The target is a CinA C-terminal domain-containing protein from leotiomyceta.

Target sequence: MAPTPPPPSPSQSREHNLRRTESVHELASDVVRLLREAGEAVGAAESLTAGEFMAALAAVPGSSATFRGGIVAYATDLKHSLLSVDADLIGRDGVVDGDVVVQMAEGARRATAAQWGVGTTGVAGPDEQDGKAPGTVYVGIASPRRNGSGRAYGPFMFPGPRESVREATVVEALWRLRDEPVADASGRKE

Starting binder sequence: VKVHFVLYPKNPDKPTAKELLELLYERYRDALADTDDPEERRAIRRTYREQAAYLREVYGRME

Predicted complex (target, then binder):
């Protein structure tokens, strides 16, 4: 099992705010604006967030130009049947897993015919799931700059009750999606 | 003003309550050092207290 990446380096720490204070609406508005400027769209595959990420994007006026929709694959088997997540991977590692979230993001991209895909999976709590502690979350992003392949972010540990974990996941997914187009468009390497 | 802390435990599969509380305290101290805004500071203190209590209750039972 691949270990979690080490804490972000100093330059990554400046990009990766260790706390998030921006509102969901601010982040979603930035994402919609940046993707519209790029002429690109996004689709989502949600588990623990149960549609809250998609709702955040849909709340932005004009989002229909960039947000195509998605799948709430809340049940384990729906990740395979609707998103083509590898059933053997799920059986081996469970659904709270970096490779699973990558495949969810890639599946969302394909299912929605978007350039970008976003996946969310994790343990909202208060009980553990698949041997993972409450608050353990992965975000996946499939990017047109990587030919549609996904990258996993996490595992994050979001302390707090169920609703806080879900909201922090939406915020983190939006934050990461906003950062990907900006970094990609500038050609910056950090 | 809402604040969301992000923690990176050394063993993300099986973090201990002690480790998580130490990380949360570090985030709390750093957050207070980064702002003079009274409203943001109140949100930081409130979030810390709530999340610390939650970690003690939930993750303490897992140990």

All structures and binding outcomes here are computational predictions, untested by experiment.

The first mutant, K2E with F5K, was expected to reduce affinity sharply and had no reliable pose. Binder K2 had formed a salt bridge with target E167, which glutamate would probably repel. Binder F5 had packed against target R19, where lysine could likewise bring like charges together.

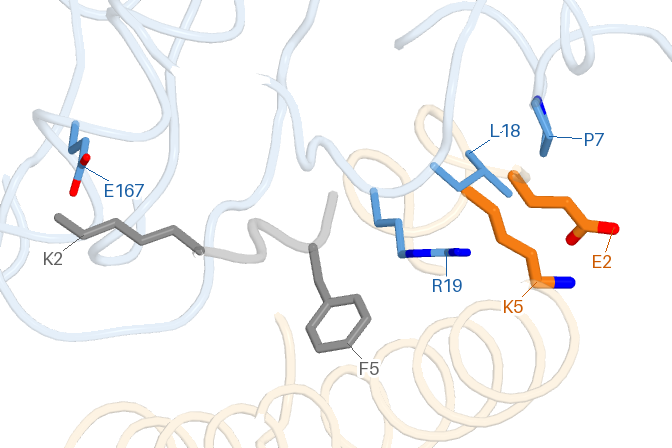
F5K and K2E overlaid on the earlier pose near target L18, R19 and E167, with old side chains gray, new ones orange and target residues blue. Dashes in these pictures mark polar contacts in a single prediction; the text follows the consensus of the predictions, so the two can differ.

P9A, D34T and L55R together also brought a large expected loss of affinity, with no dependable pose. Binder P9 and L55 had made nonpolar contacts with target M157 and P159, respectively, and binder D34 had paired with target R19. Any of the replacements could have been responsible.

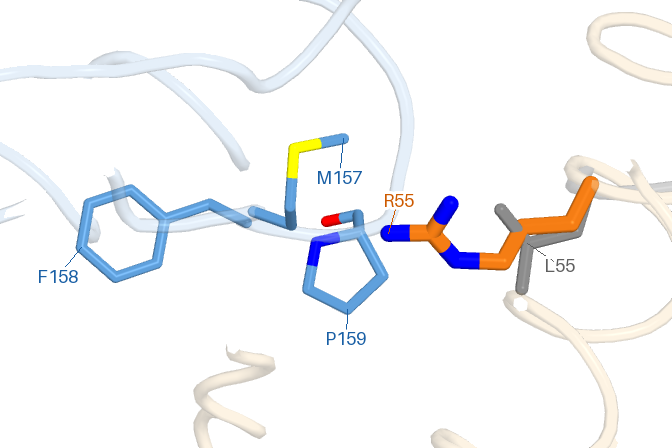
L55R beside target M157, F158 and P159.

Pairing F5K with L7M was expected to weaken affinity greatly. Binder L7 had made a backbone hydrogen bond with target M157 and packed on target M157 and P159. The mutant could not be placed reliably, and the recurrence of F5K cast suspicion on lysine without clearing methionine.

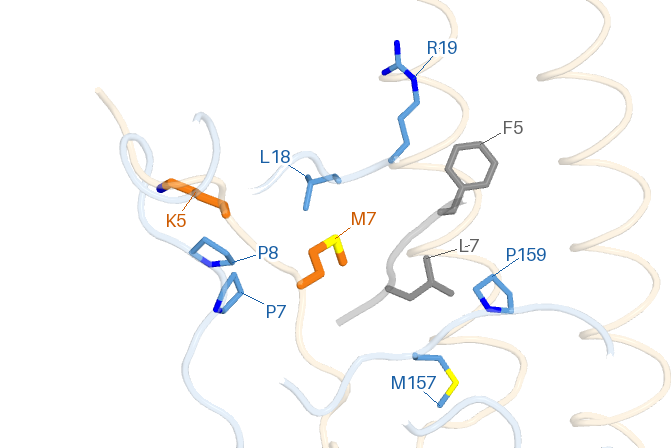
L7M and F5K overlaid on the earlier pose near target L18, R19, M157 and P159.

Expected affinity fell steeply with L7Y and Y8N, again leaving the pose uncertain. Tyrosine may have crowded the site beside target M157, while asparagine offered little to replace the packing of binder Y8 against target H16, L18 and F156.

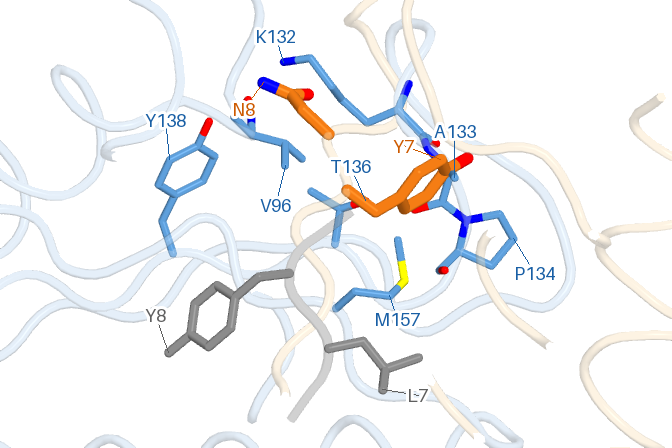
L7Y and Y8N overlaid on the earlier pose near target A133, P134 and M157.

H4R with Y54V was expected to reduce affinity severely. Binder H4 had packed on target E167 and A168 and shared a backbone hydrogen bond with target R20. Arginine lost that bond, instead pairing with target E167 and touching V171, while binder K2 lost its packing on target E167. Binder V54 still met target G160 and P161, though with a smaller side chain.

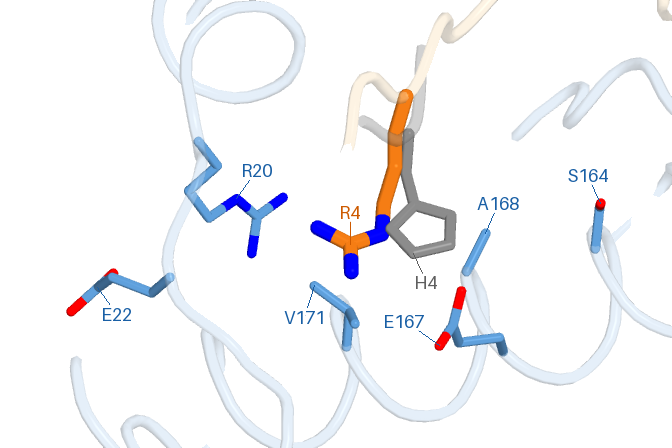
H4R among target R20, S164, E167, A168 and V171.

A large drop in affinity was expected for L7F with L24R, which yielded no trustworthy pose. Phenylalanine may have been too bulky beside target M157. Binder L24 had only grazed target P159, but arginine there could have disturbed the binder's own packing.

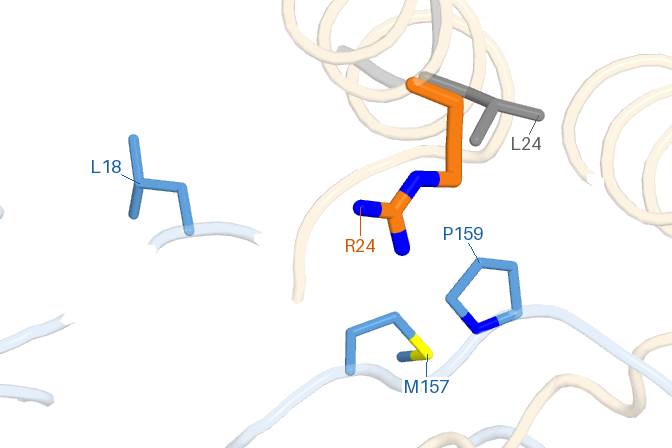
L24R overlaid on the earlier pose near target L18, M157 and P159.

V3Y with E40S left expected affinity essentially unchanged. Binder V3 had packed on target R19, whereas tyrosine merely brushed it, and serine gave up the salt bridge from binder E40 to that arginine. Neither contact appeared essential.

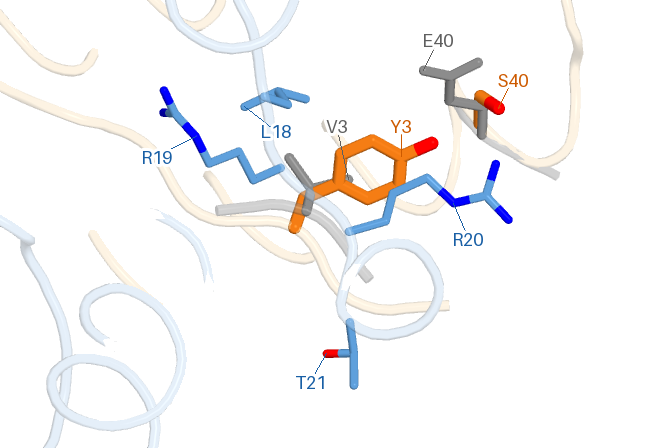
V3Y and E40S near target L18, R19, R20 and T21.

L24Q with A31I was also expected to make little difference to affinity. Binder position 24 still skimmed target P159, while position 31 shifted from target R19 to L18. New packing on target P126, P159 and G160 may have offset lost contacts with target R19.

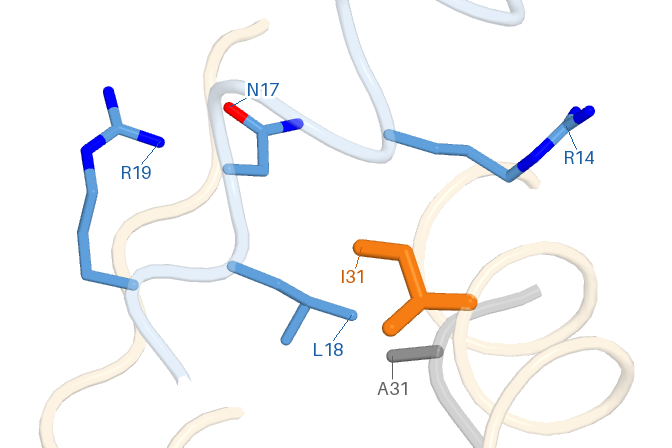
A31I near target N17, L18 and R19.

The mutant carrying A31Y, I44Q and Y54W was expected to reduce affinity. Tryptophan extended the contacts of binder position 54 to target P134 and P159 and hydrogen-bonded to the target G160 backbone. However, binder positions 31 and 44 lost touch with the target, and binder H4 lost its backbone bond, perhaps outweighing that local gain.

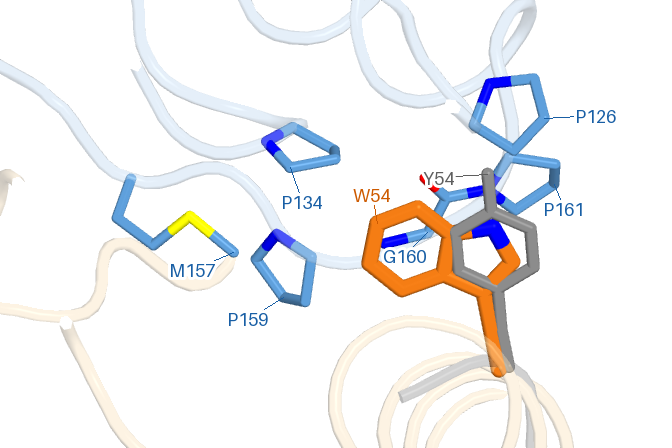
Y54W beside target P134, P159, G160 and P161.

Y8L with Y59W lowered expected affinity as well. Leucine gave up the packing of binder Y8 on target H16, L18 and F156, and only grazed target P155. Tryptophan kept the packing of binder Y59 but lacked its hydroxyl and lost the hydrogen bond to the target P134 backbone.

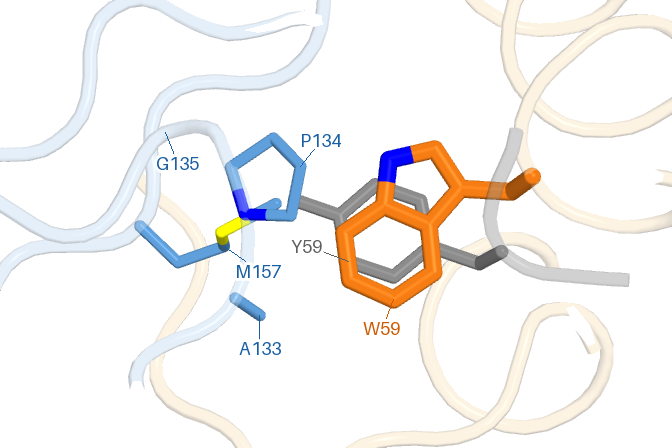
Y59W beside target A133, P134 and M157.

V1M with A17L was expected to enhance affinity, and this mutant became the running best. Neither position contacted the target steadily before or after, and binder V3 and D34 lost their contacts with target R19. The contacts therefore did not explain the gain, though leucine might have stabilized the binder's first helix.

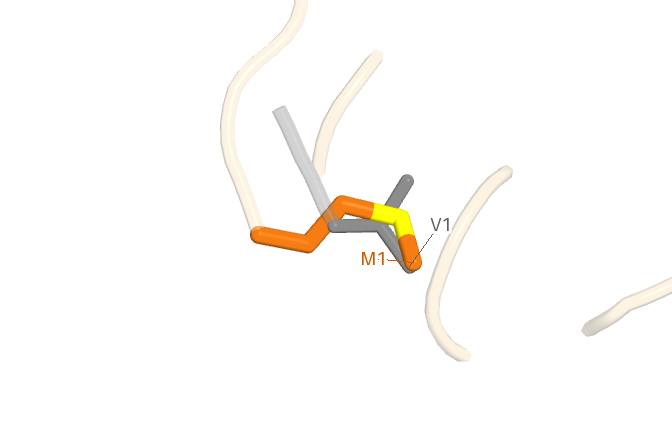
V1M, with no target residue close enough to be drawn.

Adding K2R and R27A to that design left expected affinity about level, so neither was kept. Binder R2 preserved the salt bridge to target E167 and added a backbone bond to target T21. Binder A27 packed on target N17, which arginine had scarcely reached, and binder V6 gained a hydrogen bond to it.

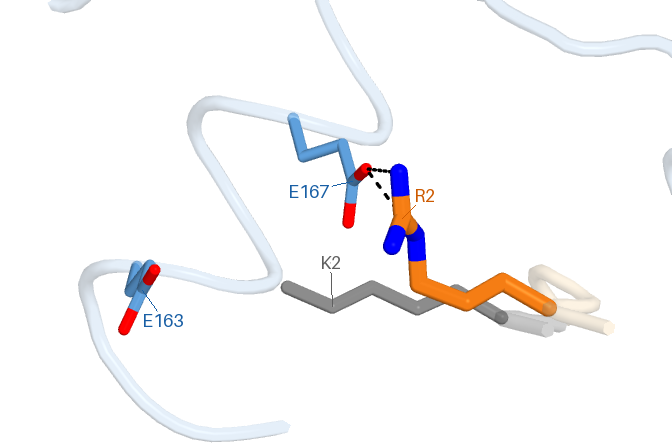
K2R near target E163 and E167.

R27L with E40H was expected to reduce affinity relative to the running best. Binder position 27 went from grazing target N17 to packing on target L18, and position 40, by then free of steady contact, met target T21. These added contacts did not account for the decline.

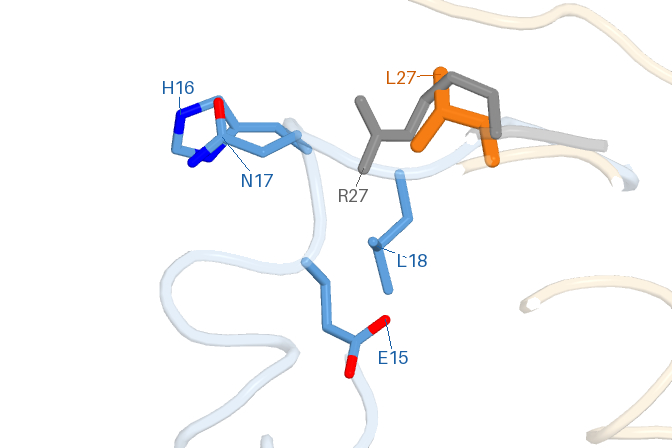
R27L near target H16, N17 and L18.

Expected affinity also declined with H4Y and R56L. Tyrosine kept the packing of binder H4 on target A168 and reached target T21 and V171, but left target E167. Binder position 56 made no steady contact either way, so the larger ring was a plausible, unproven cause.

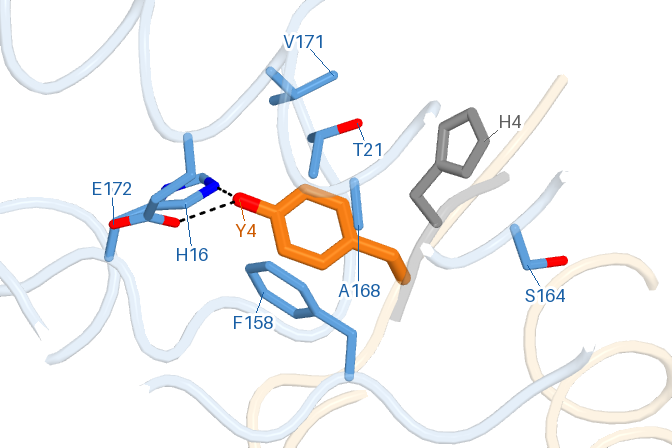
H4Y among target T21, S164, A168 and V171.

D13A with L20V was expected to cut affinity sharply. Binder D13 had packed on target K132, whose charge it complemented, whereas alanine made only a glancing contact. The shorter binder V20 still met target M157, but binder Y59 lost target A133, suggesting that this side of the interface had loosened.

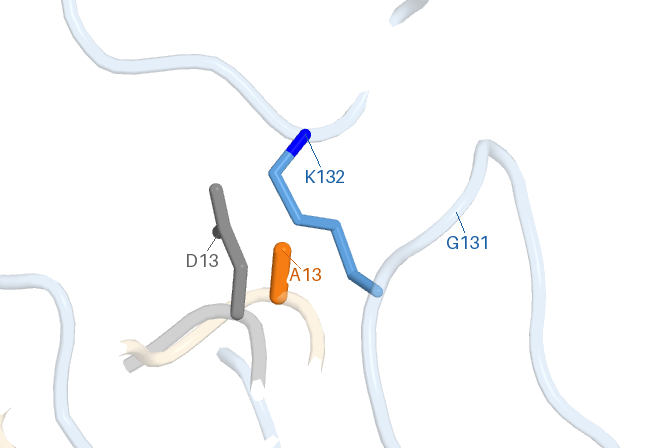
D13A near target G131 and K132.

R27A with Q51N was expected to enhance affinity, giving a new running best. Binder A27 again packed on target N17, and binder V6 again hydrogen-bonded to it. Asparagine kept the contact of binder Q51 with target P159 but dropped G160, while binder M62 reached target E128. R27A had brought no gain alongside K2R, which hinted at a role for Q51N without isolating it.

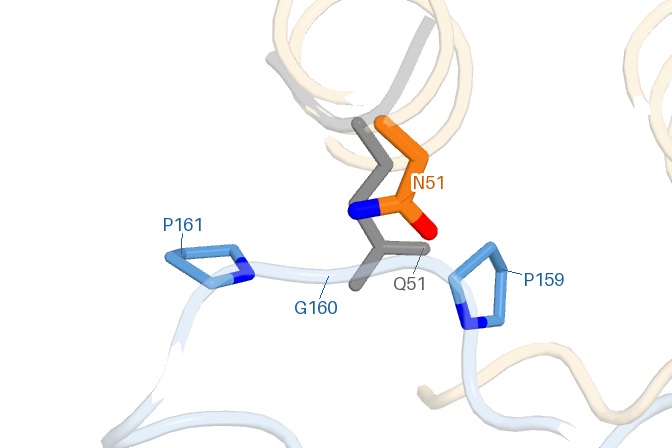
Q51N beside target P159, G160 and P161.

With K2R, L7V and E63Q, affinity was expected to rise further, and all were kept. Binder R2 retained lysine's contacts with target T21 and E167. Binder V7 kept the backbone bond and packing with target M157 but released P159, and binder position 63 still made no steady contact. Binder H4 gained packing on target R19 and a hydrogen bond to target S164, while binder N51 left target P159. Valine favors extended backbones and may have helped seat this segment.

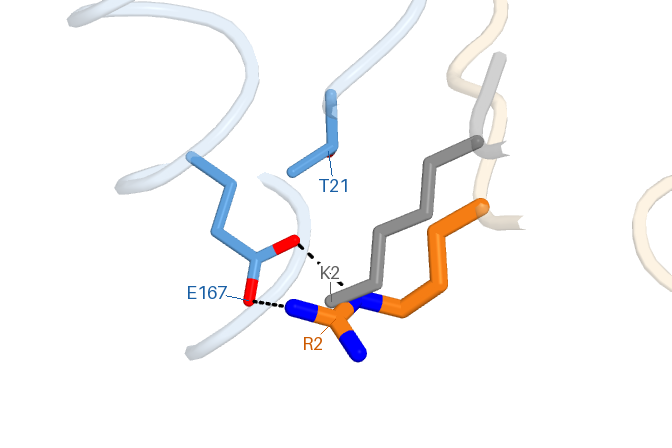
K2R beside target T21 and E167.

That mutant was the best overall, carrying V1M, K2R, L7V, A17L, R27A, Q51N and E63Q, and was expected to have far higher affinity than the starting binder.

Final binder sequence: MRVHFVVYPKNPDKPTLKELLELLYEAYRDALADTDDPEERRAIRRTYRENAAYLREVYGRMQ

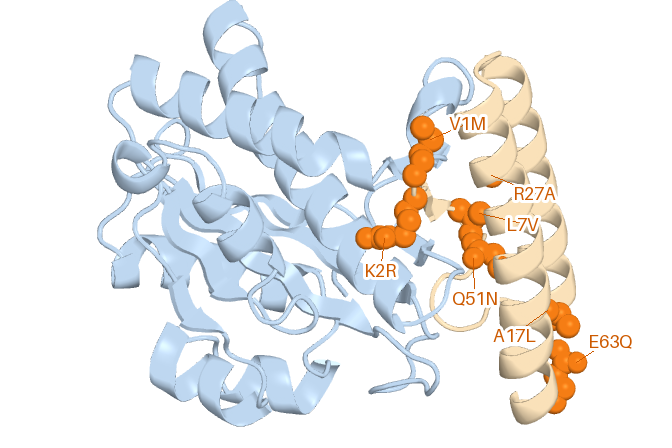
The final complex, with the target pale blue, the binder pale orange and side chains that differ from the start as orange spheres.

For this target, the predictions favored an extended binder segment at positions 2 to 7, making backbone hydrogen bonds to target T21, R19, N17 and M157. Along it they favored a positive side chain at 2 for target E167, histidine at 4 for target S164 and E167, phenylalanine at 5 for target L18 and P159, and valine at 6 and 7 for target F156, F158 and M157. Binder Y8 covered target F156, P9 and L20 flanked target M157, D13 met target K132, and Y54 and L55 lay over target P159 to P161. A small residue at binder position 27 fitted against target N17, while salt bridges to target R19 appeared dispensable.

The predictions disfavored mutants with an acid at binder position 2, arginine or tyrosine at 4, lysine at 5, an aromatic ring at 7 or a smaller residue at 8, and those that shortened both D13 and L20. Because replacements always came in groups, these preferences remained inferences, and extra contacts alone did not reliably raise expected affinity.